# Mutating a nanobody against a pentapeptide repeat protein

The target was a pentapeptide repeat protein from Cyanophyceae.

Target sequence: MSETAEDALSNPTITDPAELLQRHAAGEREFMGVDLSGADLQKVNLRGAELSYAELGMADLGGADLRGVDFSYANLNGANLAQADLRGAILMGTNLQSANLSQALLENADYDDSTRFPHDFDPIAAGMKPLATDLPS

Starting nanobody, numbered sequentially along the chain: QVQLQESGGGLVQAGGSLRLSCAASGTTSSIRHMGWYRQAPGKERELVAGINLYGYTAYADSVKSRFTISRDNAKNTVYLQMNSLKPEDTAVYYCAAFAYSDGRKLYWGQGTQVTVSS

A model of the two together, with the target as the first chain:
Amino acid sequence: MSETAEDALSNPTITDPAELLQRHAAGEREFMGVDLSGADLQKVNLRGAELSYAELGMADLGGADLRGVDFSYANLNGANLAQADLRGAILMGTNLQSANLSQALLENADYDDSTRFPHDFDPIAAGMKPLATDLPS
Amino acid sequence: QVQLQESGGGLVQAGGSLRLSCAASGTTSSIRHMGWYRQAPGKERELVAGINLYGYTAYADSVKSRFTISRDNAKNTVYLQMNSLKPEDTAVYYCAAFAYSDGRKLYWGQGTQVTVSS
């Protein structure tokens, strides 16, 4: 048996889009920290998925159903999100630099000061909500 | 309501180490994520490291391999071990917690100064 039992018990990274979609279709929602950089995820249904901390740089999510997805601290740098449905998503701390958000639906998606948007993107005009804060400072 | 208490900041020589702590109190069962952010003079506040209940972590590229975030769930406390410190790490460091207390809400500590002398 391997001396790396603790390493074998670390959360193994999903890197296969088909595996992710099969598990989601079976009702699973916890996909934190997956690495699907560059993956073809066009028009997929990932509604309600917990994709916080995911690596999705340069992934193609064009036309995907991403309603209610938790993308907190996810890396979506350069991702294609054209025409994706992101209504009600959580985008706290999400890296969306260079992402394509053309015609994405973003009403009621949350963001905060650490969310990195593409240049010239206006989250208020897109109907996004800044996260409520306690800001006594 | 969530309250955050930071500690561990201070002055350190380049190459040195510091450990920051942030203890959460109040409605802590609603916390989903905790993290450290920093703001240097004239700069935007930036994420340094984040962690969730299950131990998933994210790091800014500038601190990868040098900083380690960890969490003691029993104490509702997160730690930031900062090794190999550089003058560029000088900033006010803020603890933050994202929680579902009354809707989705982000809570902030008061900040602690880290100063790295060359």

The structures and binding effects described here were all predicted by computation, and none was measured.

## The CDR2 and CDR3 loops

The first variant changed the nanobody's tyrosine 56 to leucine and tyrosine 107 to glutamine, and predicted affinity decreased sharply. In CDR2, Tyr56 had rested against the target's Met32, Gly33 and Tyr53 while hydrogen bonding to the Met32 backbone. In CDR3, Tyr107 had leaned on target Asp134. The variant could not be placed reliably on the target. Leucine has neither a ring nor a hydroxyl, which may have mattered, but either mutation could have been responsible.

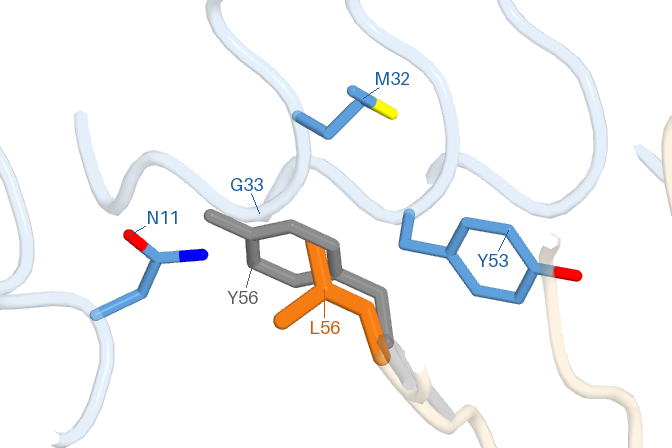
Tyrosine 56 to leucine, laid onto the earlier design's pose near target Met32, Gly33 and Tyr53, with the old side chain gray, the new one orange and target residues blue. Throughout, dashed lines are the polar contacts of just the one model drawn; only those that persist from model to model count as bonds in the text.

Mutating tyrosine 54 to aspartate and lysine 105 to tyrosine decreased predicted affinity relative to the start. The nanobody's Tyr54 had touched target Met32, and its Lys105 had lain along target Ala132, Thr133 and Asp134. No dependable binding pose emerged. A short, charged aspartate is probably a poor partner for methionine, though its effect was not isolated.

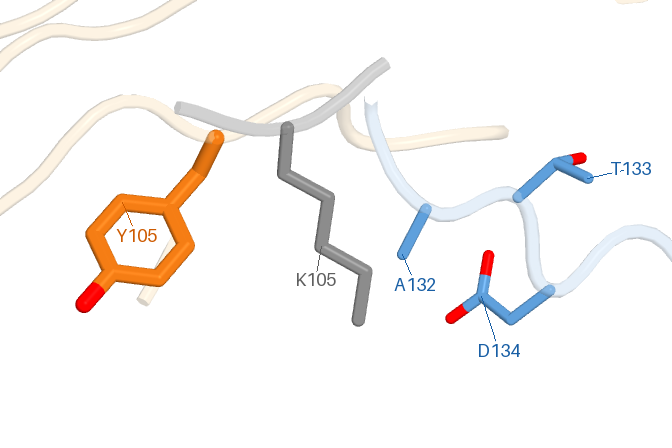
Lysine 105 to tyrosine, beside target Ala132, Thr133 and Asp134.

Next came asparagine 52 to leucine, leucine 106 to tyrosine and tyrosine 107 to arginine, with a large decrease in predicted affinity. The nanobody's Asn52 had sat against target Tyr53, and Leu106 had formed backbone-to-backbone hydrogen bonds with target Ala132 and Asp134, next to Tyr107. Such bonds need no particular side chain, but a new one can displace the backbone. With the variant's pose uncertain, the cause remained open.

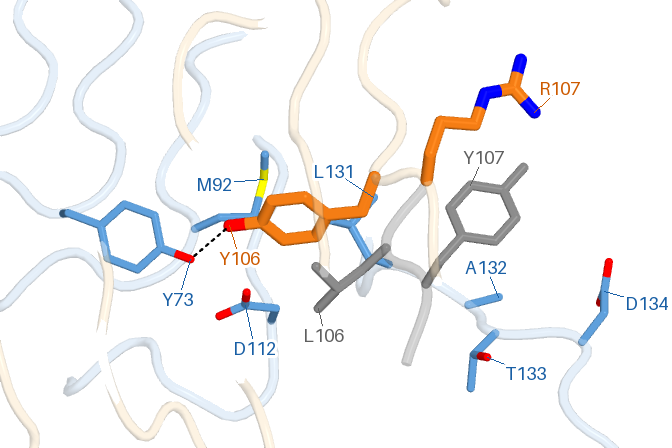
Leucine 106 to tyrosine and tyrosine 107 to arginine, with target Met92 and the stretch from Leu131 to Asp134.

With asparagine 52 changed to phenylalanine and tyrosine 56 to tryptophan, predicted affinity again decreased steeply. Both original CDR2 residues had pressed against target Tyr53, and the new pair gave no convincing complex. Two larger rings may have crowded that shared contact, and tryptophan could not supply the tyrosine's hydroxyl.

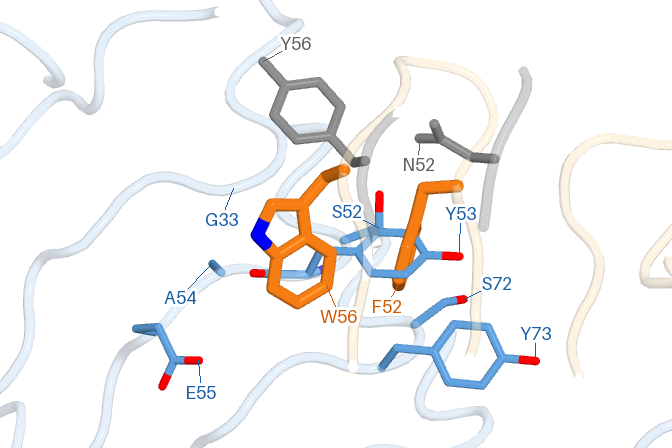
Tyrosine 56 to tryptophan and asparagine 52 to phenylalanine, overlaid on the earlier design's pose near target Gly33, Tyr53 and Tyr73.

## Around the target's carboxylates and tyrosines

A single CDR3 mutation, arginine 104 to tyrosine, greatly decreased predicted affinity. Arg104 had formed a salt bridge with target Asp110, hydrogen bonded to the Gly88 backbone and lain against Ile90. The modelling found no firm pose for the tyrosine. Arginine's long stem and charged, hydrogen-donating tip seemed to suit this mixed patch in a way that a neutral ring could not.

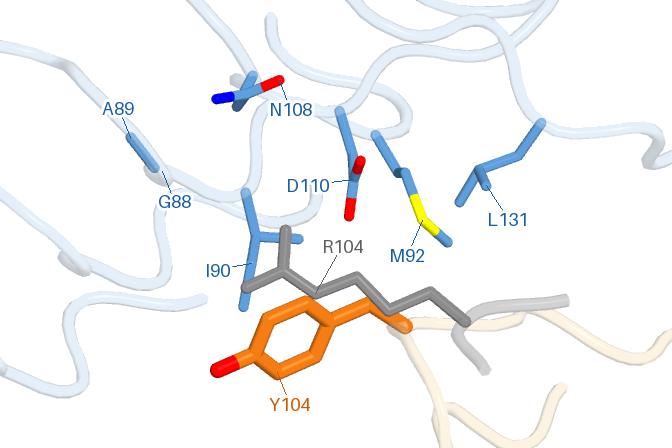
Arginine 104 to tyrosine, among target Gly88, Ile90 and Asp110.

Changing histidine 33 to glutamine, in CDR1, also brought a large decrease in predicted affinity. His33 had hydrogen bonded to target Tyr53 and nestled among Tyr53, Ser72, Tyr73 and Met92. Glutamine's placement was unresolved. It can make similar hydrogen bonds, so the loss suggested that histidine's flat, compact ring mattered too.

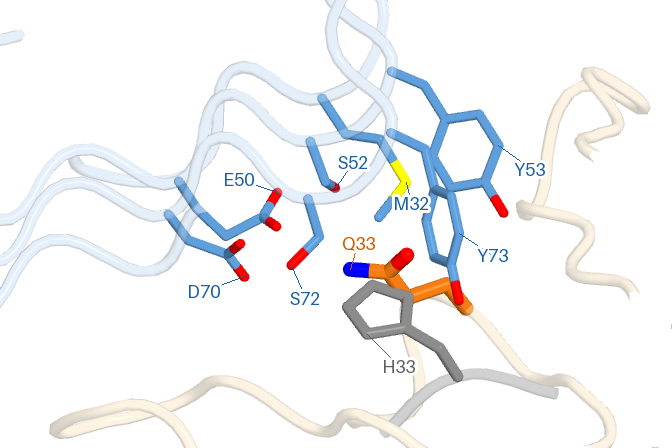
Histidine 33 to glutamine, near target Tyr53, Ser72, Tyr73 and Met92.

Predicted affinity decreased when alanine 58, in CDR2, became histidine. The alanine had made a simple packing contact with target Tyr53, and the variant lacked a trustworthy pose. A rigid ring so close to the backbone may have fitted awkwardly there.

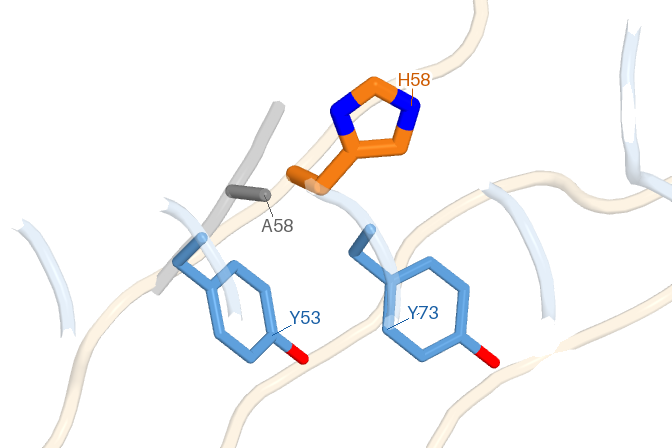
Alanine 58 to histidine, next to target Tyr53 and Tyr73.

Pairing arginine 32 to lysine with lysine 105 to phenylalanine increased predicted affinity, and this variant replaced the start as the running best. The nanobody's Arg32 had formed a salt bridge with target Glu50, whereas Lys32 reached Asp70 as well. Phe105 lay along target Ala132, Thr133 and Asp134, as the lysine had. Better charge pairing and a broader nonpolar surface were both plausible contributors.

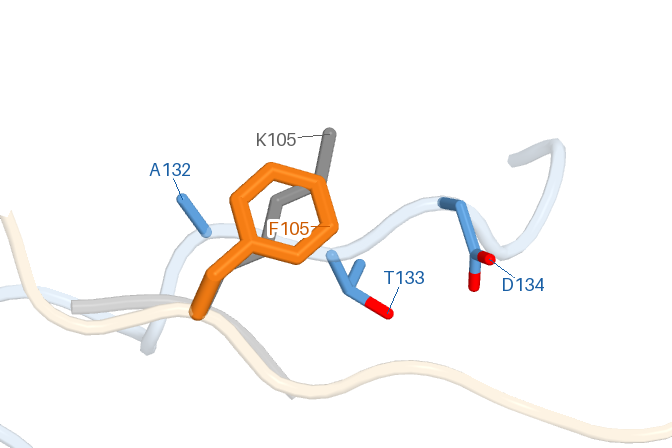
Lysine 105 to phenylalanine, alongside target Ala132, Thr133 and Asp134.

On that background, alanine 58 to arginine increased predicted affinity and was carried forward. In the running best, Ala58 had touched target Tyr53 and Tyr73. Arginine kept those contacts, hydrogen bonded to the backbones of both tyrosines and formed a salt bridge with target Glu55. The position evidently had room for a large residue, and arginine's flexibility probably let it reach polar partners that histidine could not.

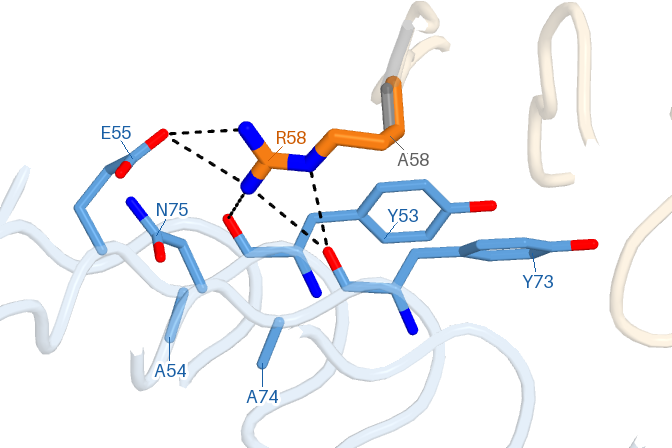
Alanine 58 to arginine, with target Tyr53, Glu55 and Tyr73.

## The target's N-terminal region and the patch around Ile90

The next variant combined tyrosine 54 to histidine with phenylalanine 98 to leucine, and predicted affinity decreased substantially from the running best. The nanobody's Tyr54 had contacted target Met32, while Phe98, in CDR3, had covered the hydrophobic Ile90, Met92 and Leu131. No reliable complex was obtained. The smaller leucine may have left that patch poorly filled.

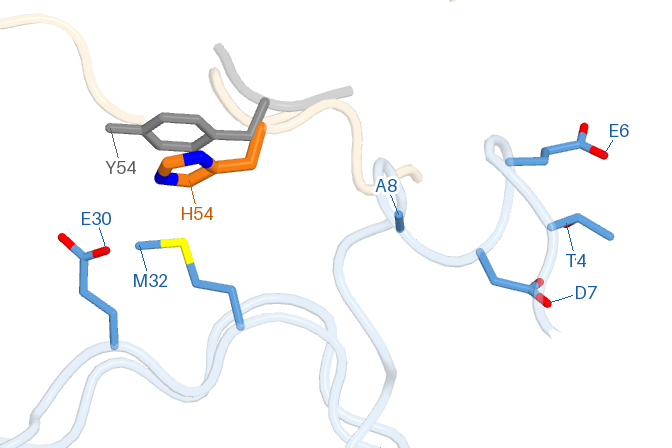
Tyrosine 54 to histidine, near target Asp7, Ala8 and Met32.

Tyrosine 54 to histidine was then combined with methionine 34 to glutamate and threonine 57 to valine. Predicted affinity increased, and all three entered the running best. His54 kept the contact with target Met32 and added packing and a hydrogen bond with Asp7. Glu34 only grazed target Tyr73, where methionine had had no lasting contact, and Val57 brushed target Tyr53 as threonine had. A backbone hydrogen bond from the nanobody's Ile51 to target Tyr53, seen at the start, also reappeared.

His54 offered the clearest explanation, though it was never tested alone. Its acceptance here also pointed to Leu98 as the likelier problem in the previous variant.

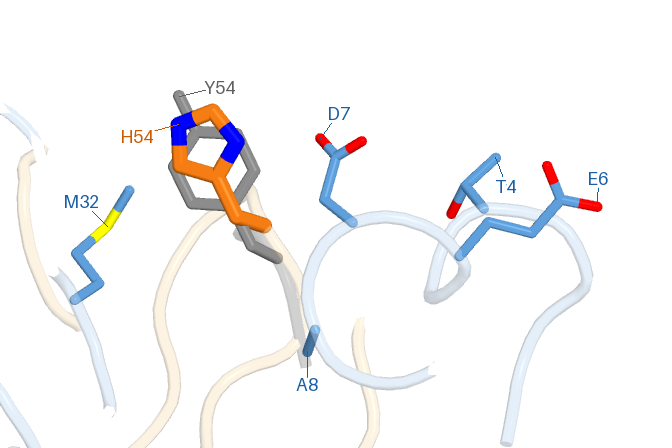
Tyrosine 54 to histidine, shown with target Thr4, Asp7 and Met32.

Changing tyrosine 56 to glutamate and tyrosine 100 to phenylalanine decreased predicted affinity by a wide margin, so the running best stood. By now the nanobody's Tyr56 touched target Ala8 as well as its earlier partners, while Tyr100 had no persistent contact. The variant's pose was uncertain, but Glu56 was the more natural suspect: a carboxylate cannot match a ring's packing or donate a hydrogen bond to the backbone.

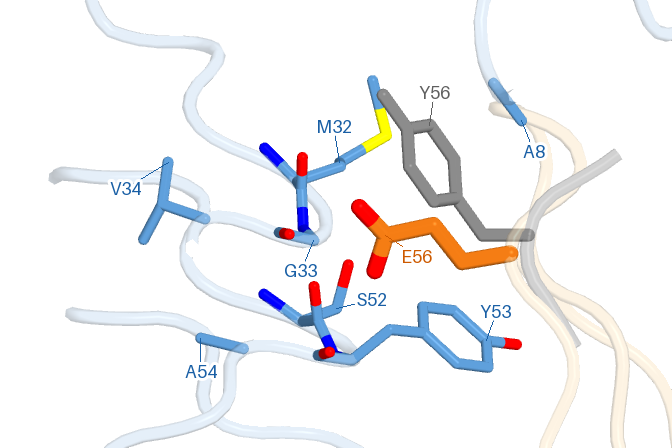
Tyrosine 56 to glutamate, superimposed on the earlier design's pose near target Ala8, Met32, Gly33 and Tyr53.

Leucine 53 to arginine, together with glycine 103 to arginine, increased predicted affinity and gave a new running best. Neither original residue had held a steady contact. The nanobody's Arg53 only skimmed target Glu3, Thr4 and Ala5, and Arg103 found no regular partner. The salt bridge from Lys32 to target Asp70, which had lapsed, returned. The contacts explained little, although extra positive charge may have suited this acidic target.

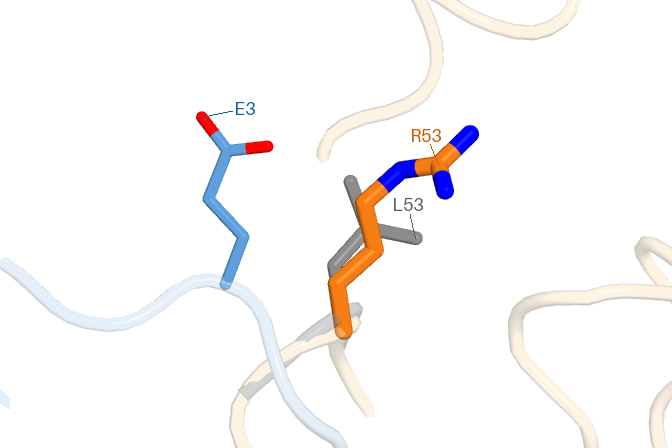
Leucine 53 to arginine, with target Glu3.

## Contacts with target Tyr53 and Ile90

A large decrease in predicted affinity followed the mutation of asparagine 52 to threonine and arginine 104 to threonine. In the running best, the nanobody's Asn52 had met target Tyr53 through packing and a backbone hydrogen bond, and Arg104 still engaged target Gly88, Ile90 and Asp110. The variant yielded no credible pose. Short, neutral threonine could not replace the salt bridge, consistent with the earlier result for tyrosine at 104, but position 52 may also have contributed.

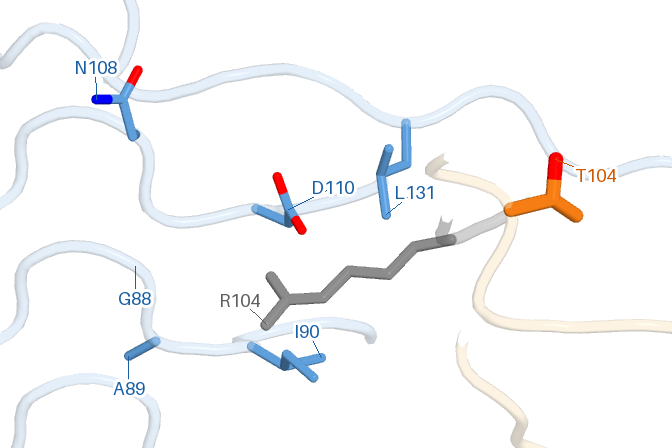
Arginine 104 to threonine, near target Gly88, Ile90 and Asp110.

Asparagine 52 to histidine, tyrosine 56 to isoleucine and phenylalanine 98 to methionine together decreased predicted affinity markedly. Here the new contacts could be read. His52 kept its hold on target Tyr53 and added Met32. Ile56 still touched target Met32, Gly33 and Tyr53, but lost Ala8 and the hydrogen bond to the Met32 backbone. Met98 retained only target Met92, giving up Ile90 and Leu131. The nanobody's unchanged His54 also lost its hydrogen bonds to target Asp7 and Ala8, suggesting that the disturbance had spread along CDR2.

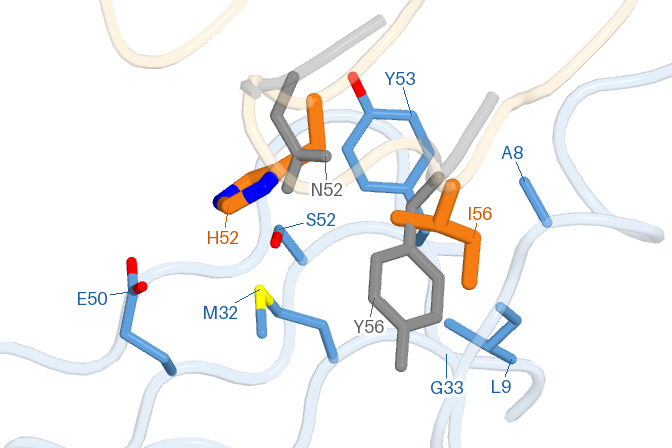
Tyrosine 56 to isoleucine and asparagine 52 to histidine, with target Ala8, Met32, Gly33 and Tyr53.

## The whole interface

The best design overall was the variant that introduced Arg53 and Arg103. It also carried Lys32, Glu34, His54, Val57, Arg58 and Phe105. Its predicted affinity was far higher than the start's, and its interface was modelled with confidence.

Final sequence: QVQLQESGGGLVQAGGSLRLSCAASGTTSSIKHEGWYRQAPGKERELVAGINRHGYVRYADSVKSRFTISRDNAKNTVYLQMNSLKPEDTAVYYCAAFAYSDRRFLYWGQGTQVTVSS

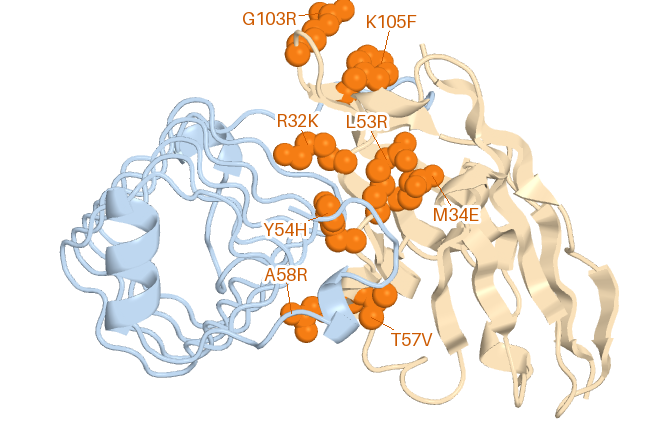
The final complex, with the target pale blue, the nanobody pale orange and the side chains that differ from the start as orange spheres.

## What this target wanted from a binder

The predictions favored positive side chains that could reach the target's carboxylates: Lys32 for Glu50 and Asp70, Arg58 for Glu55, and Arg104 for Asp110. They also favored rings matched to their surroundings: His33 among target Tyr53 and Tyr73, His54 by Asp7, Tyr56 over Met32 and Gly33, and Phe98 on Ile90, Met92 and Leu131. Single mutations supported His33, Arg58 and Arg104 directly, while the rest were inferred from combinations.

In the final model, nanobody residues 105 to 108 lay along the target's C-terminal stretch, with Phe105 and Tyr107 packing and Leu106 pairing backbone to backbone. The framework contributed too, with Tyr37 and Leu47 meeting target Tyr73 and Arg45 forming a salt bridge with target Asp113.

The predictions argued against neutral replacements for Arg104, glutamine at 33 and histidine at 58. Every variant that altered Asn52, Tyr56, Phe98 or Tyr107 also lost predicted affinity, though always alongside other mutations. The favored designs kept those residues and added polar contacts around them.